Engineer: Which surface of the target does the binder cover? The target is a bacterial Lcl C-terminal domain-containing protein, and the binder is a nanobody.

The target sequence is: MKEANRQLNEQIEGEWRLPSRKELESLVCSHCEGVKINQKLFPDTPAQPFWTSQKNWWSPKFIWSVNFFTGHSYGRFVPEKKLFVRFLRDR

The starting nanobody is: QVQLVESGGGSVQAGGSLRLSCAASGSISSYNIKAWFRQAPGKGREGVAVIYRGTNYRDAVKGRFTISQDNAKNTLYLQMNSLKPEDTAMYYCAAGNSNVENWLDIGPSDINYWGQGTQVTVSS

This is the structural model for those sequences.
């Protein structure tokens, strides 16, 4: 998470943030073949789990992620695990 | 429609006890999730204890807090013993439904009703 944030901030201007769980889930396309995302809008998205900003309600050591291989969310990864990130910019 | 109303909050010294009650206007047995949440100033809301296919607790409160329900009175309880300053928060009652296998996966889409909250303040 930290390395991806640093790299993005160095390359792209704007106020970038990690998406909430709801925001990242809104990008899921369950009927899409291959990667479960609209590939015209989001080309080259890995079919892998991506971090959200949402902590698990019951155990603060866990963070929610969305896996674009399956289209499913998972709430029990520790933040030290290396997952992909997709940043959003507030306007 | 179910309305949830918390009571029993207040101020206590560290080491003290409080019992929170959550009165429901409708049958709480119709919902397979009955839970207590809390929120301290400047922090996100967090789950404390839940009745969902058994009783489960956030690690920080295990052995000190006990969740229970009385279906005849349509009431959910949280007995809080050995209170610590870090337990200071607004406490919320919640009810909802889910089919998740693991209680740790209960999230915002699973909660249908929230109470207004009752303040618990624990001084050192």
């Amino acid at each position: 998470m930290k390395e991806a944030n640093r790299q993005l901030n160095e390359q792209i201007e704007g106020e970038w943030r990690l998406p909430s769980r709801k925001e990242l889930e809104s990008l899921v396309c369950s009927h899409c073949e291959g990667v479960k995302i609209n590939q015209k809008l989001f080309p080259d998205t890995p079919a892998q789990p991506f971090w959200t900003s949402q902590k698990n309600w019951w155990s603060p050591k866990f963070i929610w992620s969305v896996n674009f291989f399956t289209g499913h969310s998972y709430g029990r990864f520790v933040p030290e695990k290396k997952l992909f990130v997709r940043f959003l910019r507030d306007r | 429609q179910v309305q949830l109303v918390e009571s029993g909050g207040g101020s206590v010294q560290a080491g003290g006890s409080l019992r929170l009650s959550c009165a429901a206007s409708g049958s709480i047995s119709s919902y397979n999730i009955k839970a207590w949440f809390r929120q301290a100033p400047g922090k996100g809301r967090e789950g404390v204890a839940v009745i969902y296919r058994g009783t489960n607790y956030r690690d920080a409160v295990k052995g000190r807090f006990t969740i229970s329900q009385d279906n005849a009175k349509n009431t959910l309880y949280l007995q809080m013993n050995s209170l610590k300053p870090e337990d200071t928060a607004m406490y919320y009652c919640a009810a909802g439904n889910s089919n998740v296998e693991n209680w740790l996966d209960i999230g915002p889409s699973d909660i249908n009703y929230w109470g207004q909250g009752t303040q618990v303040t624990v001084s050192s």

Analyst: It covers a loop patch centred on the target's W57 and W58, with N56 and R76 nearby. The nanobody's framework, CDR2 and CDR3 surround the tryptophans, and CDR3 also reaches R76. Numbering runs sequentially along each chain, not by an antibody scheme. All structures and outcomes here are computed predictions, not measurements.

Engineer: The first round makes D105→Q/P108→W in CDR3. How does it fare?

Analyst: The pair is predicted to be damaging. Binder D105 forms a salt bridge with target R76, whereas glutamine lies against target W64 and Y74 and hydrogen-bonds to the G75 backbone. The new tryptophan keeps proline's contact with target W57 and adds K22. Losing the charge pair may outweigh these gains, but the replacements cannot be judged separately.

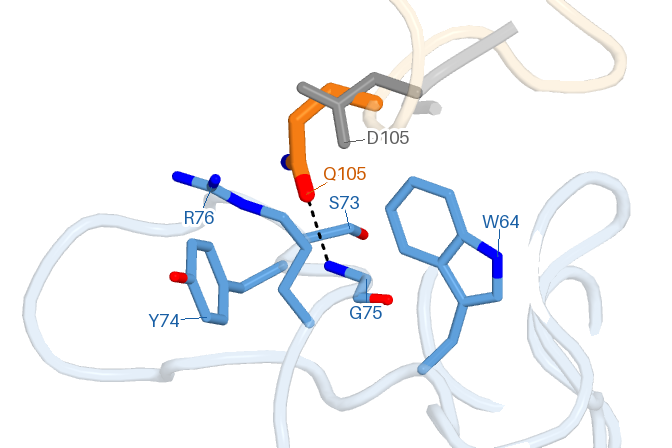
D105→Q near target W64, Y74, G75 and R76, with the old side chain gray, the new one orange and target residues blue. The close-ups each come from a single predicted structure, whose polar contacts are dashed; the text counts only contacts that most of the models share.

Engineer: What about L104→H, also in CDR3?

Analyst: That is predicted to be damaging. Like leucine, histidine rests against target R76 and makes a backbone hydrogen bond to N56. It even adds a hydrogen bond to target S59, so the contacts alone don't explain the decline.

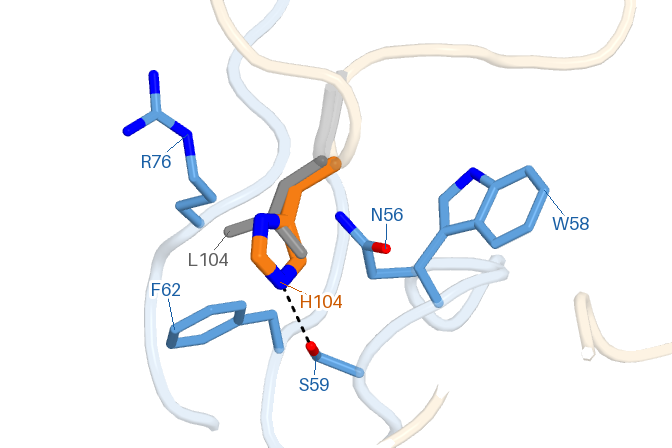
L104→H with target N56, S59 and R76.

Engineer: And its neighbour, W103→V?

Analyst: The prediction is severely damaging. Binder W103 lies against target W58, which valine only grazes, and binder I106 loses its packing there too. A small branched side chain probably cannot replace the broad surface of an indole ring.

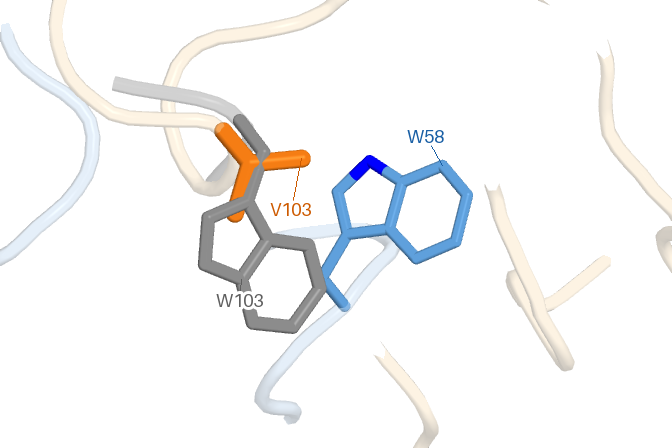
W103→V beside target W58.

Engineer: In CDR2, what does V50→E do?

Analyst: It comes out as damaging in the prediction. Glutamate touches target W58 as valine does, but binder I106 no longer packs against that ring. The likely cost is placing a charge against a largely nonpolar surface.

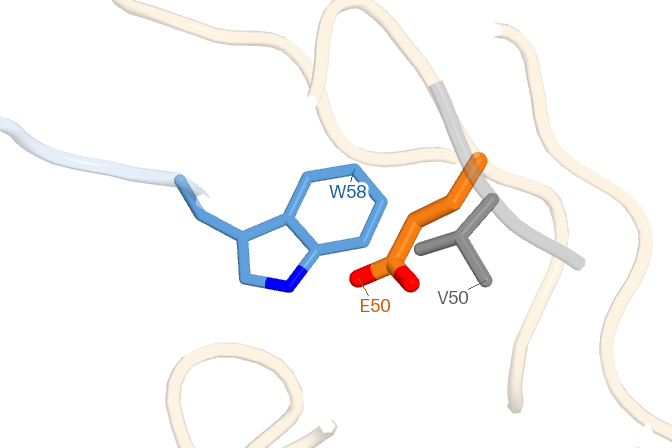
V50→E beside target W58.

Engineer: Back in CDR3, how does G107→F go?

Analyst: This replacement is predicted to be damaging. Glycine only brushes target W57, while phenylalanine reaches target R21, Q54 and W64. The added contact brings no net benefit, perhaps because the loop relies on glycine's backbone freedom.

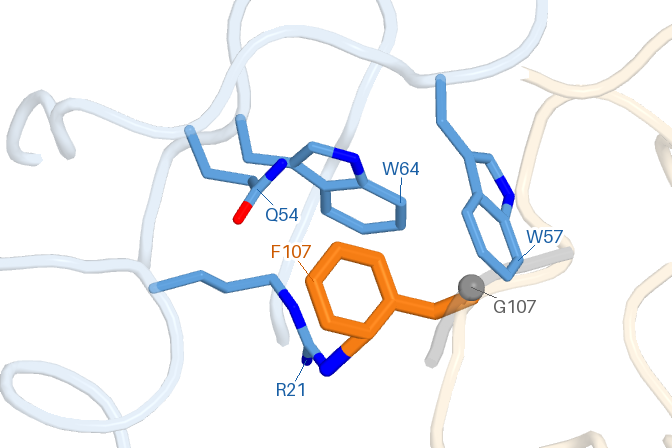
G107→F among target R21, Q54, W57 and W64.

Engineer: Suppose L104→H/D105→P are made together?

Analyst: Together they are predicted to be severely damaging. The variant has no reliable placement on the target, so its contacts can't be read. Proline removes the charge that pairs with target R76 and restricts the backbone, either of which could compound the cost of histidine.

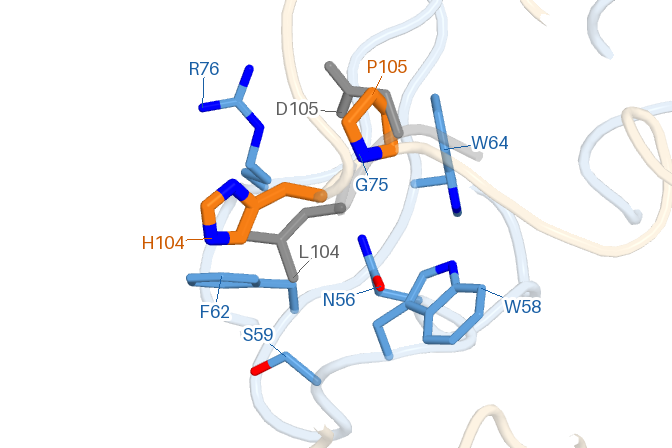
L104→H/D105→P, laid onto the earlier design's pose, near target N56, W58, W64 and R76.

Engineer: What happens with V50→P in CDR2?

Analyst: It is predicted to be tolerated, with essentially no change, so the working design keeps valine. Proline meets target W58 just as valine does. Set beside the glutamate result, this suggests the position suits a compact nonpolar side chain.

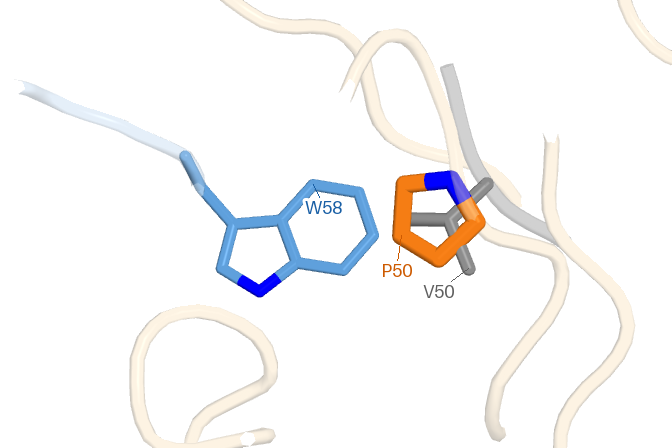
V50→P beside target W58.

Engineer: How does L104→Y compare?

Analyst: Tyrosine is predicted to be damaging. It preserves leucine's backbone hydrogen bond to target N56 and its contact with R76, but binder N102 slips off R76 while binder D105 meets target W64. The larger ring may be nudging the loop.

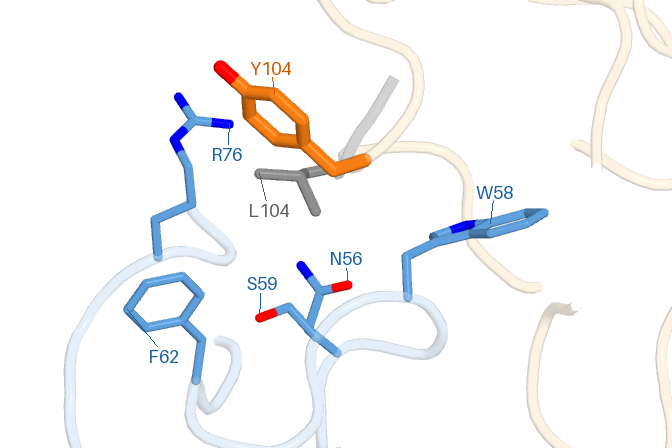
L104→Y with target N56, W58 and R76.

Engineer: And G107→D?

Analyst: This is also predicted to be damaging. Aspartate only skims target W57, as glycine does, and comes near target R21 without forming a salt bridge. Since two very different side chains both fare worse, this spot plausibly favors having none.

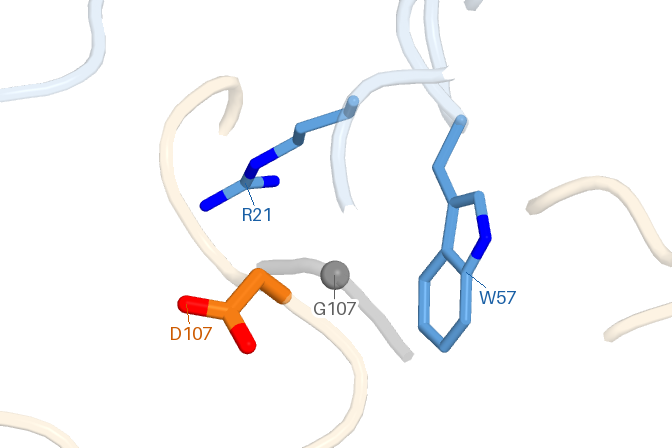
G107→D near target R21 and W57.

Engineer: This round combines L104→R/I106→F in CDR3. What follows?

Analyst: A severely damaging change is predicted. The backbone hydrogen bonds from binder 104 to target N56 and from binder 106 to target W58 both disappear, and the new side chains make only glancing contacts. Arginine near target R76 may be repelled, and phenylalanine may fit poorly, but their shares can't be separated.

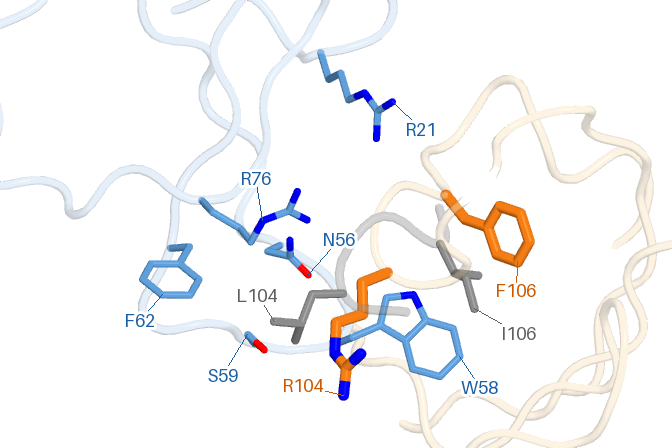
L104→R/I106→F near target R21, N56, W58 and R76.

Engineer: What of N102→L/D105→L in the same loop?

Analyst: That pair is predicted to be severely damaging. Both original residues engage target R76. Afterwards, binder L102 has no stable partner and L105 lies against target R21 and W64. Binder D110 gains a salt bridge with target K22, but the hydrogen bonds from binder R58 to target W57 and from binder L104 to target N56 are gone. The loop seems to shift once it lets go of R76.

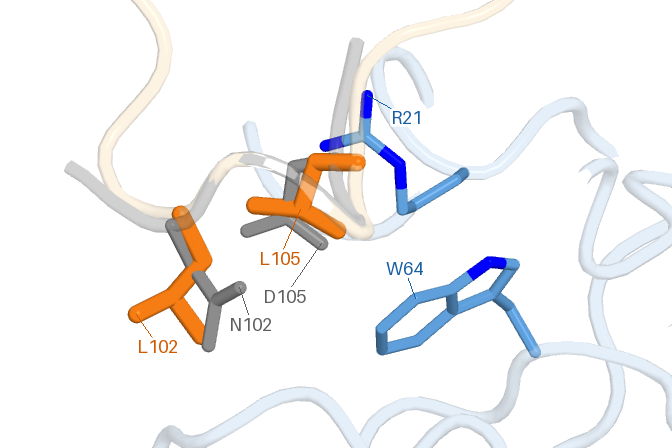
N102→L/D105→L near target R21 and W64, with the old binder laid onto the new pose.

Engineer: How does L104→E turn out?

Analyst: It is predicted to be damaging. Glutamate forms a salt bridge with target R76, but leucine's backbone hydrogen bond to N56 is lost. So are binder N102's contact with R76 and binder R58's hydrogen bond to target W57. The charge pair apparently does not repay that rearrangement. The working design is still the starting nanobody.

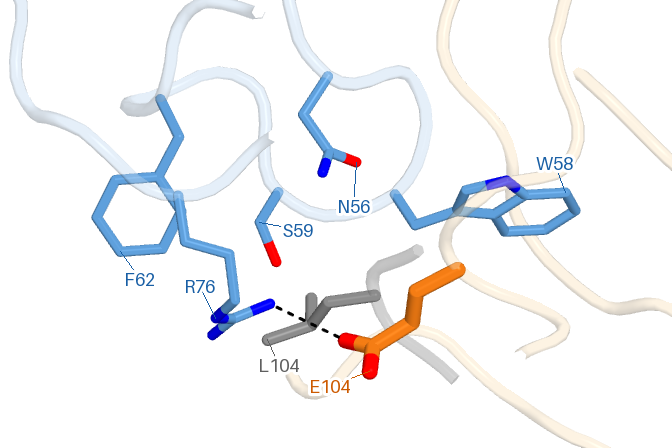
L104→E with target N56, W58 and R76.

Engineer: What about R58→Y/P108→Y, in CDR2 and CDR3?

Analyst: The pair is predicted to be advantageous and becomes the working design. Binder Y58 trades arginine's hydrogen bond to the target W57 backbone for packing against target W58 and P60. Binder Y108 keeps proline's contact with W57 and extends to the target's helical R21, K22 and E25, hydrogen-bonding to E25. Binder L104 also gains contact with target W58. The wider footprint may explain the gain, though this round cannot credit either replacement alone.

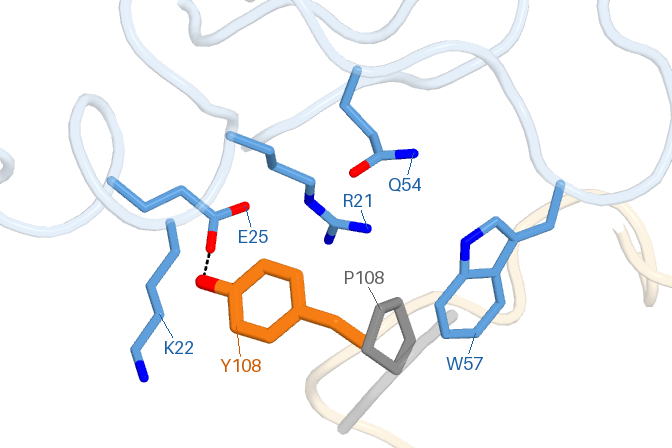
P108→Y with target R21, K22, E25 and W57.

Engineer: From that design, what does Y108→L do?

Analyst: It is predicted to be severely damaging, so tyrosine stays. Leucine holds on to target W57 but loses R21, K22 and E25, including the hydrogen bond. Tyrosine's reach and hydroxyl therefore seem to matter, and nonpolar bulk alone is no substitute.

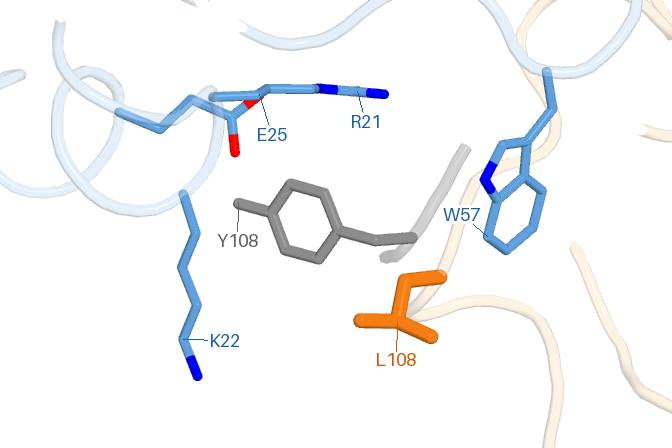
Y108→L with target R21, K22, E25 and W57.

Engineer: And I106→L in CDR3?

Analyst: Severely damaging is the prediction here too. Leucine retains the backbone hydrogen bond to target W58 but loses isoleucine's packing against it. The two are isomers, so the position of the branch probably decides the fit.

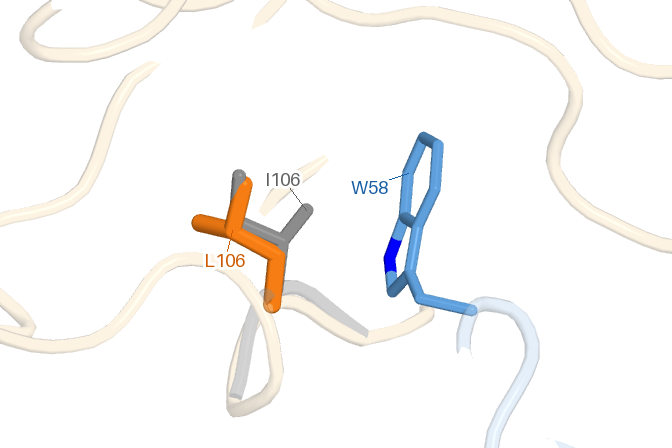
I106→L beside target W58.

Engineer: What does Y58→V do in CDR2?

Analyst: Valine is predicted to be advantageous and is carried forward. It keeps tyrosine's contact with target W58 and gives up P60, which therefore seems dispensable. A compact side chain may sit more comfortably here, though the contacts don't show why.

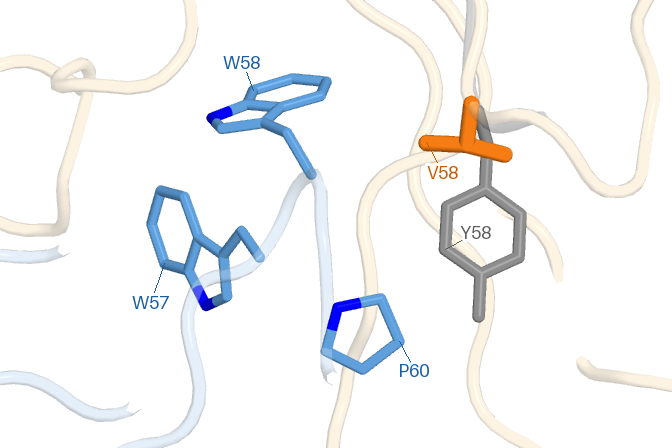
Y58→V near target W57, W58 and P60.

Engineer: Which design is best overall?

Analyst: The one carrying R58→V/P108→Y. It is predicted to be far better than the start, with a confidently modelled interface.

Its sequence is: QVQLVESGGGSVQAGGSLRLSCAASGSISSYNIKAWFRQAPGKGREGVAVIYRGTNYVDAVKGRFTISQDNAKNTLYLQMNSLKPEDTAMYYCAAGNSNVENWLDIGYSDINYWGQGTQVTVSS

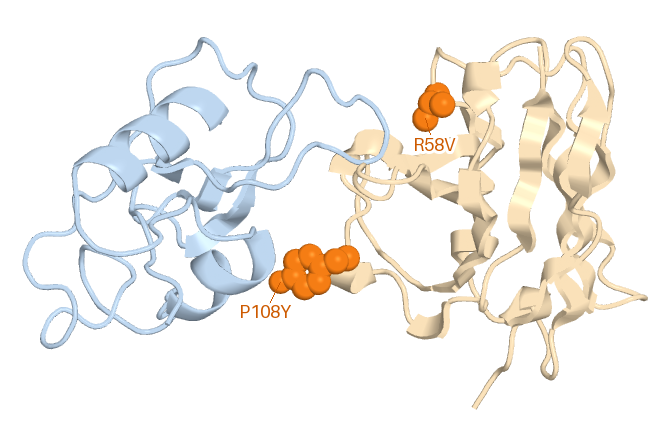
The final complex, with the target pale blue, the binder pale orange and the side chains that differ from the start as orange spheres.

Engineer: So what does this target want from a binder?

Analyst: The predictions favor a close, largely nonpolar fit around target W57 and W58. Binder F37 touches both, and binder G47, I111 and W114 meet W57, though none of these is varied here. Against W58, the preference is for tryptophan at binder 103, isoleucine at 106, valine or proline at 50, and valine over tyrosine at 58.

Around that core, they favor binder Y108 reaching the target helix and hydrogen-bonding to E25, and binder L104 with its backbone bond to target N56. Binder N102 and D105 appear worth keeping beside target R76, although they are only changed in pairs of replacements.

The things to avoid are an acidic residue at binder 50, polar or aromatic substitutes at 104, a side chain at 107, a smaller residue at 103, and leucine at 106 or 108. Extra contacts seem to help only when the fit around the target's tryptophans and R76 survives.